Engineer: A tyrosine on a target helix lies at the center of this site. The target is a ferritin-like domain-containing protein from Acetobacteraceae, and the binder is a 73-residue minibinder with two helices joined by a loop.

Target sequence: MTDSIQDIYITGLVNARAVETQAIQLLSRQVERLENYPEMEAVLRRHITESEAQRDRLDHLLEELGTSNSTVKDMVTGLMANMAALGHAVAPDEVIKNSLANYAFEHYEIATYNSLLTLADLAGHASAPAALKQSLTEEQRMAQWCADHLDATTRRYVQLRVSGEKAGV

Starting binder sequence: SEETEEELYEAIQELQQARQEFMQIFMEFMSIDDDDDDEEEEERTAELLAQLAEKLPRMEKLAARIKELARQQ

How do they meet?

Analyst: Every structure and binding effect we discuss is predicted by computation, not measured. That tyrosine is target Y108, surrounded by binder R19, F22, M23 and M59. To one side, binder F26 and F29 cover target A101; to the other, binder L8 and A70 meet target L122.

Engineer: With that as the working design, what do Y9R in helix 1 and M59F in helix 2 do?

Analyst: Together they are predicted to impair binding greatly. Binder Y9 lies against target T2 and I5, whereas arginine keeps only I5. Binder F59 retains target Y108 and adds A111. Losing one ring or crowding in another could be costly, but the pair doesn't separate these effects.

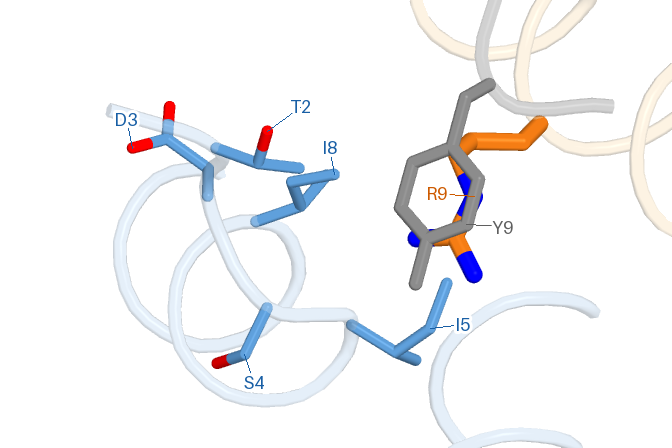
Binder Y9R beside target T2, I5 and I8, with the old side chain gray, the new one orange and target residues blue. Here and below, any dashes link polar atoms that lie close in one sampled model; the discussion ignores those that don't recur across predictions.

Engineer: What about F29A in helix 1 with K67P in helix 2?

Analyst: This design scores far below the working design. Alanine gives up the contacts binder F29 makes with target K97 and A101. Binder position 67 only grazes target T118 either way, but proline tends to disrupt helices, so either substitution could be responsible.

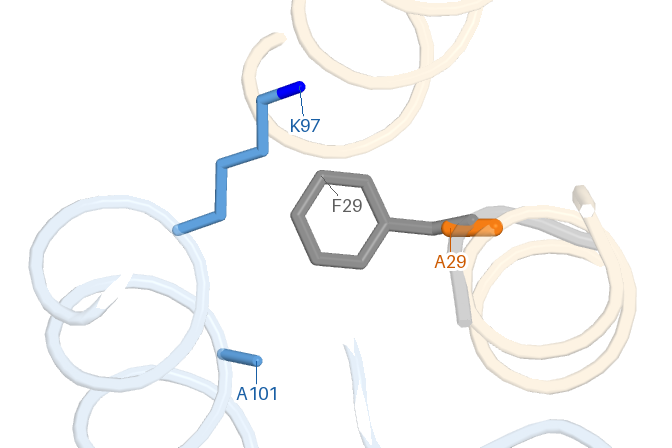
Binder F29A with target K97 and A101.

Engineer: And A70R, near the end of helix 2?

Analyst: It is predicted to destabilize the complex severely. Binder A70 rests against target L122, and with arginine the binder cannot be placed reliably. A long, charged side chain may not fit this nonpolar spot, though there are no new contacts to confirm that.

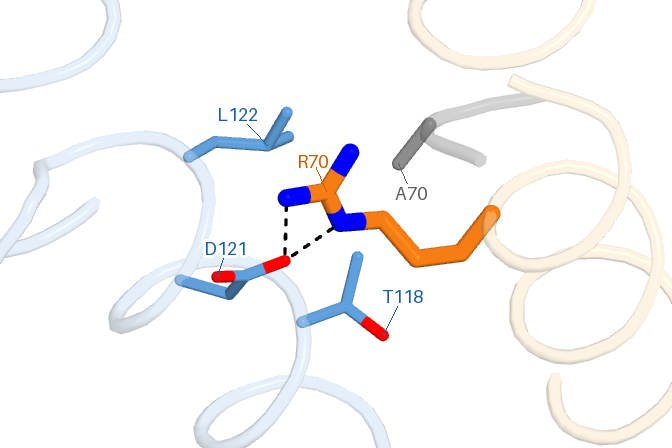
Binder A70R with target T118, D121 and L122.

Engineer: How do Y9W and F26Q, both in helix 1, fare?

Analyst: The design is predicted to bind much worse. Binder W9 loses target T2 but spreads over D3, S4, I5 and I8. Binder Q26 keeps only target F105, where phenylalanine also reaches L26 and A101. A polar amide in that hydrophobic patch is a plausible cost, although the tryptophan may contribute.

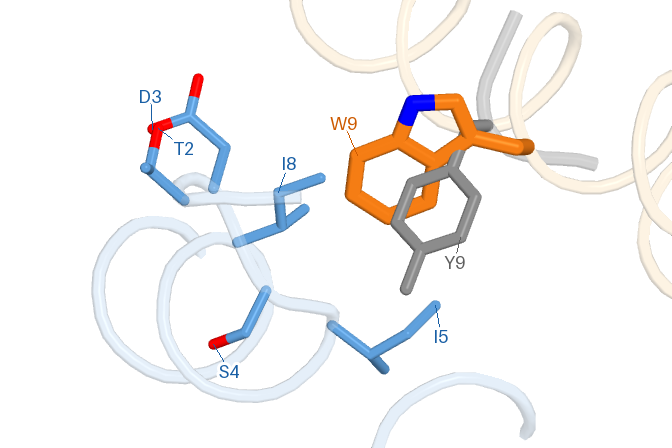
Binder Y9W with target T2, D3, S4, I5 and I8.

Engineer: What does I12A do in helix 1?

Analyst: It underperforms in silico. Both side chains touch target I8, while elsewhere binder Y9 gains target S4 and binder M27 loses target N82. Alanine probably buries less nonpolar surface than isoleucine, even with the same partner.

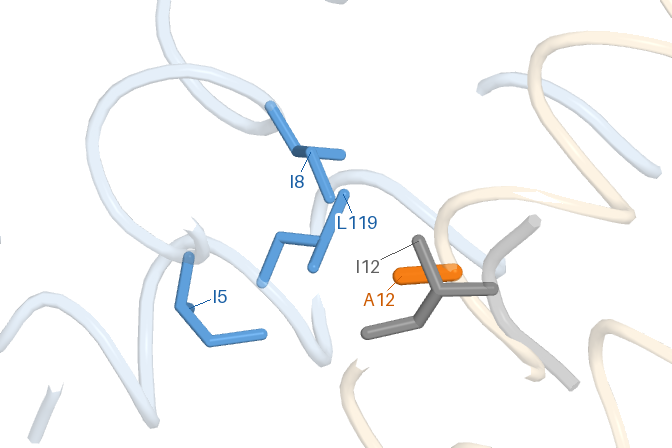
Binder I12A with target I5, I8 and L119.

Engineer: Suppose helix 1 takes R19H and M23V together.

Analyst: That is predicted to impair binding sharply. Like arginine, binder H19 contacts target Y108 and T112 and hydrogen-bonds to T112, and it adds a hydrogen bond to Y108. Binder position 23, however, trades target Y108 for M83, and binder L56 loses target A104. The added bond apparently cannot offset the other changes.

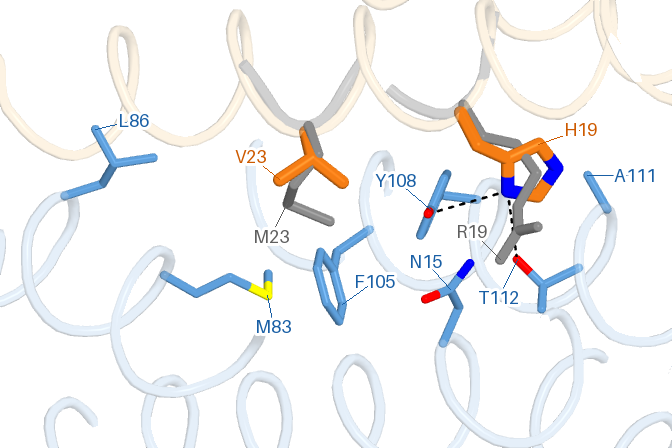
Binder R19H and M23V with target M83, Y108, T112 and their neighbors.

Engineer: What about Q20L in the same helix?

Analyst: It scores level with the working design and is not kept. Binder Q20 has no lasting partner, while leucine reaches target L79, and binder M23 gains target F105. Extra contact need not bring a predicted benefit.

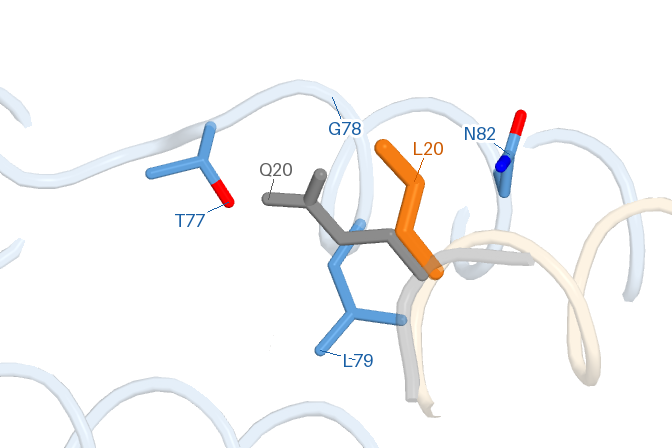
Binder Q20L with target T77, G78, L79 and N82.

Engineer: And R19H by itself?

Analyst: It is predicted to bind worse. Histidine still lies against target Y108 and T112 but here lacks arginine's hydrogen bond to T112, and binder E42 gains a salt bridge to target K97. The shorter side chain may fit less well. The drop is smaller than with M23V included, suggesting that valine adds its own cost.

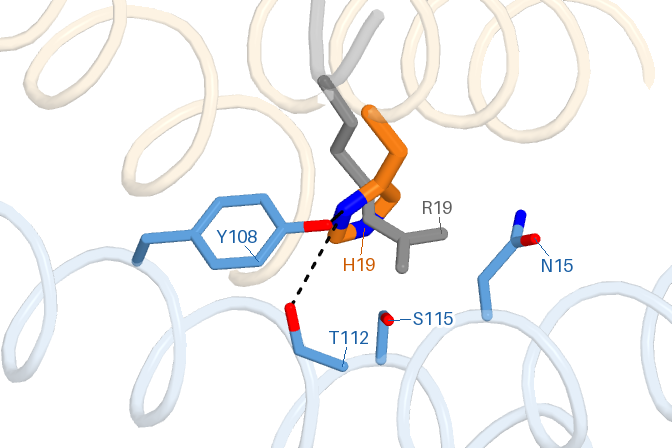
Binder R19H with target N15, Y108, T112 and S115.

Engineer: What comes of L15F in helix 1 with D36P in the loop?

Analyst: The pair is predicted to improve binding, and both substitutions enter the working design. Binder L15 only brushes target S115, whereas phenylalanine settles onto A111 and S115, plausibly filling space over these small residues. Binder I12 also gains target L119. Binder position 36 has no consistent partner before or after, but proline might stiffen the acidic loop, so the credit cannot be assigned.

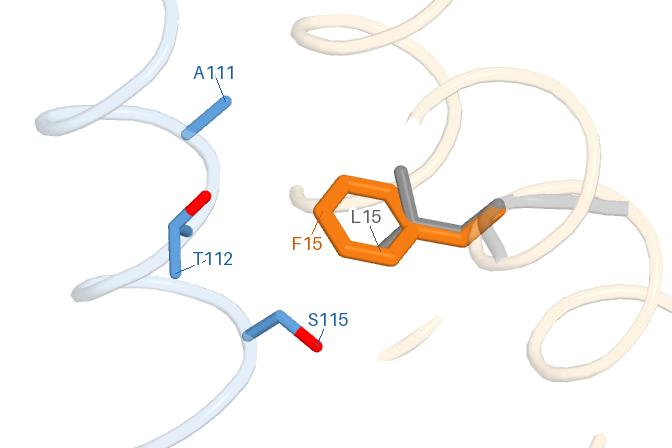
Binder L15F with target A111, T112 and S115.

Engineer: From there, what do F22Y and M23R in helix 1 do?

Analyst: They are predicted to destabilize the complex greatly. Binder Y22 stays on target Y108 and exchanges packing against A104 for a hydrogen bond to its backbone. Binder M23 sits against target Y108, but arginine only skims it and neighbors such as M83 and L86. A charge may be poorly suited to that largely nonpolar area.

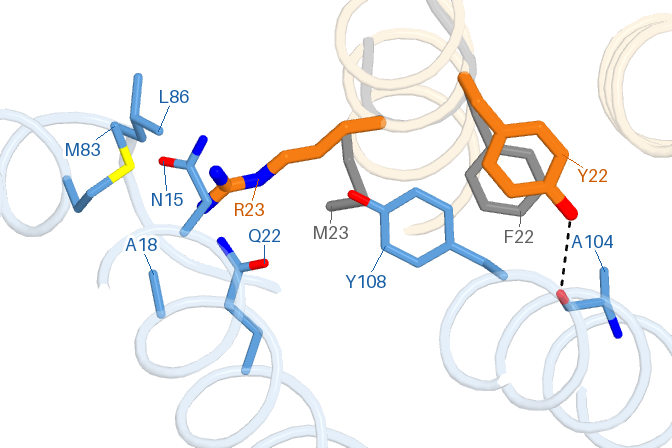
Binder F22Y and M23R with target Q22, M83, L86, A104 and Y108.

Engineer: How does F22Y do alone?

Analyst: Predicted binding is essentially unchanged, so binder F22 stays. Tyrosine preserves the packing against target A104 and Y108 and adds the backbone hydrogen bond, while some contacts elsewhere lapse. This points to M23R as the main liability in the pair.

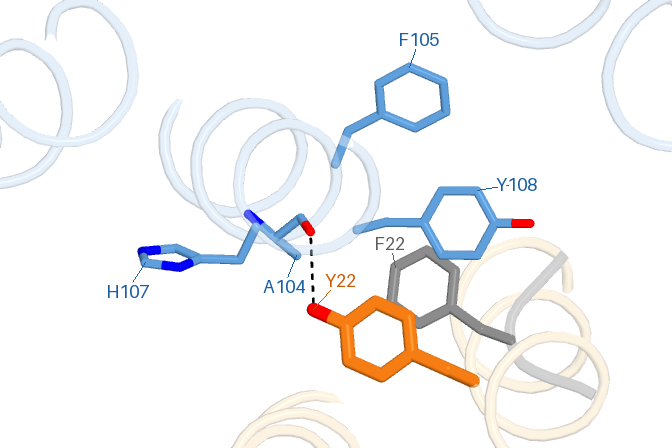
Binder F22Y with target A104, F105, H107 and Y108.

Engineer: What about M23W?

Analyst: It scores below the working design. Tryptophan keeps methionine's contact with target Y108 and adds V19, Q22 and F105, so the contacts don't explain the loss. Perhaps this position suits a flexible, unbranched, nonpolar side chain, which would also fit the valine and arginine results.

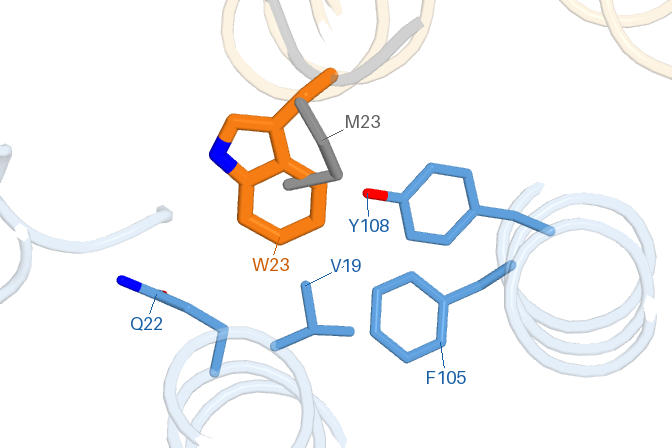
Binder M23W with target V19, Q22, F105 and Y108.

Engineer: And I32T in the loop with A63V in helix 2?

Analyst: This design outperforms the working design in silico and replaces it. Binder I32 hardly reaches target V90, whereas threonine hydrogen-bonds to target K97 through both backbone and side chain. Binder V63 rests on target A111 and N114, which alanine only grazes. Binder F29 also gains a backbone hydrogen bond to target K97. Polar partners for the lysine and fuller packing could each help.

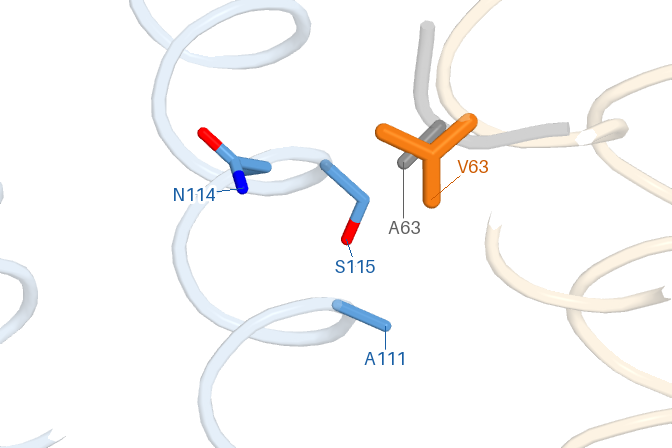
Binder A63V with target A111, N114 and S115.

Engineer: What does P57E do in helix 2?

Analyst: It is predicted to stabilize the complex and is carried forward. Neither side chain holds a contact with the target, though binder F26 regains target L26. Proline lacks the backbone amide hydrogen that a helix uses, so glutamate may help indirectly by making helix 2 more regular.

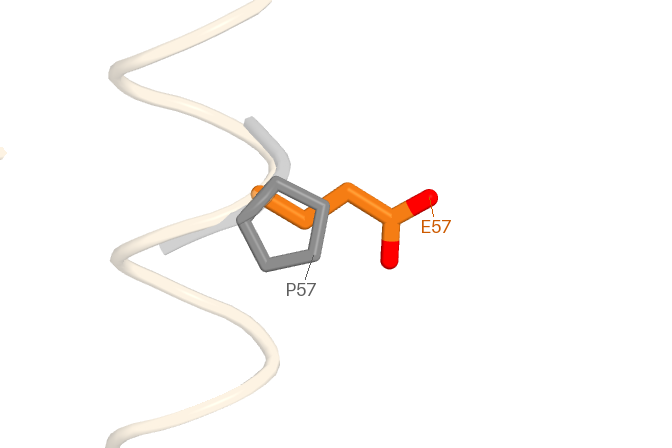
Binder P57E, with no target residue near enough to draw.

Engineer: How about L8V and F22R in helix 1?

Analyst: The design scores far below the working design. Binder L8 normally meets target L122, and binder F22 meets target A104 and Y108, but this variant has no dependable bound arrangement. Shortening one hydrophobic side chain and replacing another with a charge could each be disruptive.

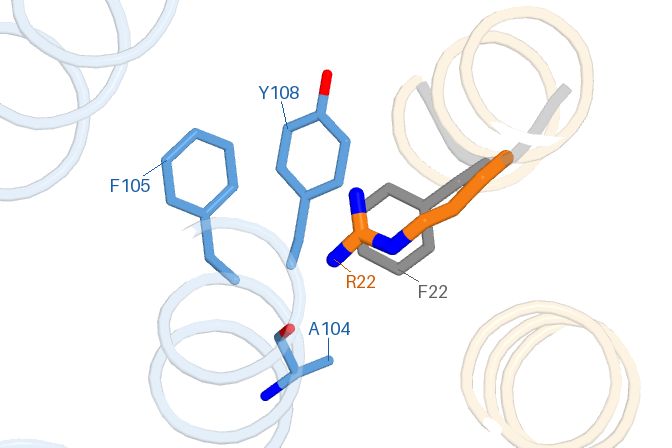
Binder F22R, laid onto the earlier design's pose, with target A104, F105 and Y108.

Engineer: What about M30L, at the loop end of helix 1?

Analyst: It is predicted to bind about equally well, and methionine stays. Binder M30 contacts target L86 and A101, with a backbone hydrogen bond to K97, while leucine leans on target L26 instead. The patch seems to accept either hydrophobic arrangement.

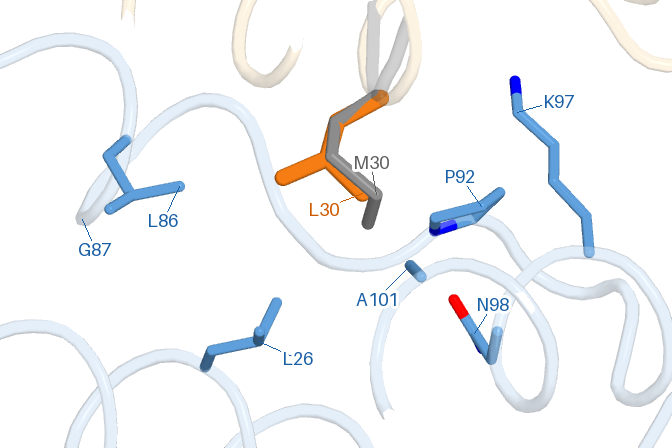
Binder M30L with target L26, L86, K97 and A101.

Engineer: And I12L in helix 1 with P36L in the loop?

Analyst: The pair performs much like the working design in silico and is not adopted. Leucine at binder position 12 touches target L119, as isoleucine does. Binder P36 now lies against target P92, whereas its replacement only brushes target R161. Both substitutions appear tolerated, at least together.

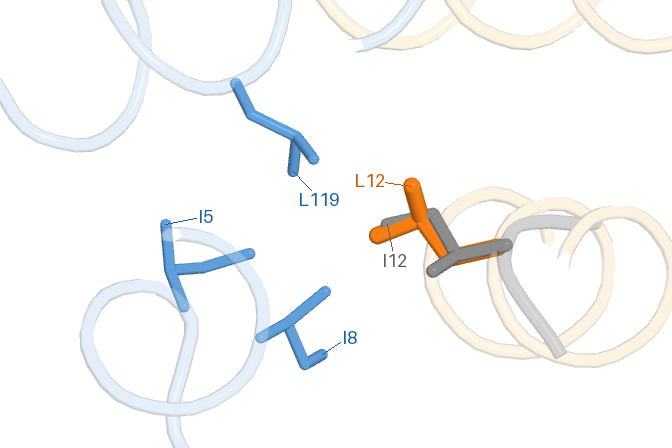
Binder I12L with target I5, I8 and L119.

Engineer: What happens with R19E in helix 1 and L56W in helix 2?

Analyst: The design scores about the same, so neither is kept. Binder E19 stays against target Y108 without arginine's hydrogen bond and trades N15 for T112. Binder W56 keeps target A104 and H107 and trades Y108 for Y103. A positive charge at binder position 19 thus seems dispensable here, although one substitution could mask the other's cost.

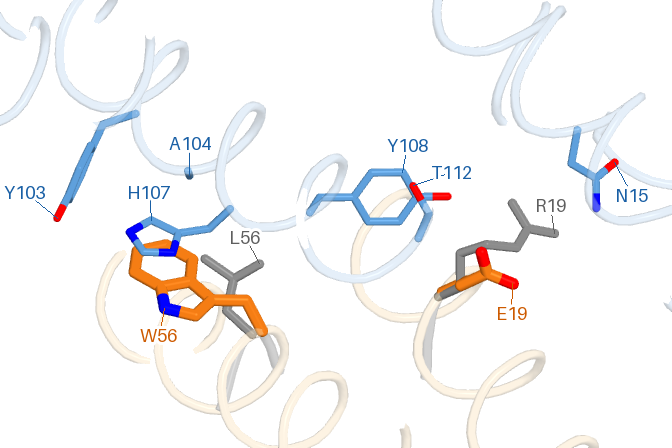
Binder R19E and L56W with target N15, Y103, A104, H107, Y108 and T112.

Engineer: Which design is best overall?

Analyst: The one carrying L15F, I32T, D36P, P57E and A63V. It scores far above the starting design, and its interface is predicted with confidence.

Final binder sequence: SEETEEELYEAIQEFQQARQEFMQIFMEFMSTDDDPDDEEEEERTAELLAQLAEKLERMEKLVARIKELARQQ

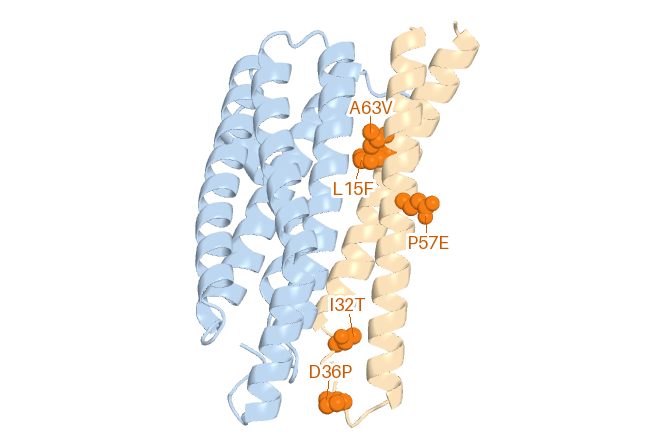
The whole final complex, with the target pale blue, the binder pale orange and side chains that differ from the start as orange spheres.

Engineer: What does this target want from a binder?

Analyst: The predictions favor a long, mostly hydrophobic face centered on target Y108. That means phenylalanine or tyrosine at binder position 22 and methionine at 23, supported by binder L56 and M59. At binder position 19, arginine does better than histidine. Binder F15 and V63 add bulk around target A111, though each is favored only as part of a pair.

Near the loop, the predictions favor binder F26 and F29 over target A101, methionine or leucine at binder position 30, and hydrogen-bond partners such as binder T32 for target K97. The evidence for F26, F29 and T32 also comes from paired substitutions. At the opposite end, binder position 12 prefers a hydrophobic side chain larger than alanine, while binder L8 and the small A70 cover target L122.

The predictions argue against arginine at binder positions 23 and 70, tryptophan at 23 and proline within helix 2. Less directly, they disfavor replacing the binder's interface rings with small, polar or charged side chains. They favor side chains that suit the available space, since added contacts alone do not reliably improve predicted binding.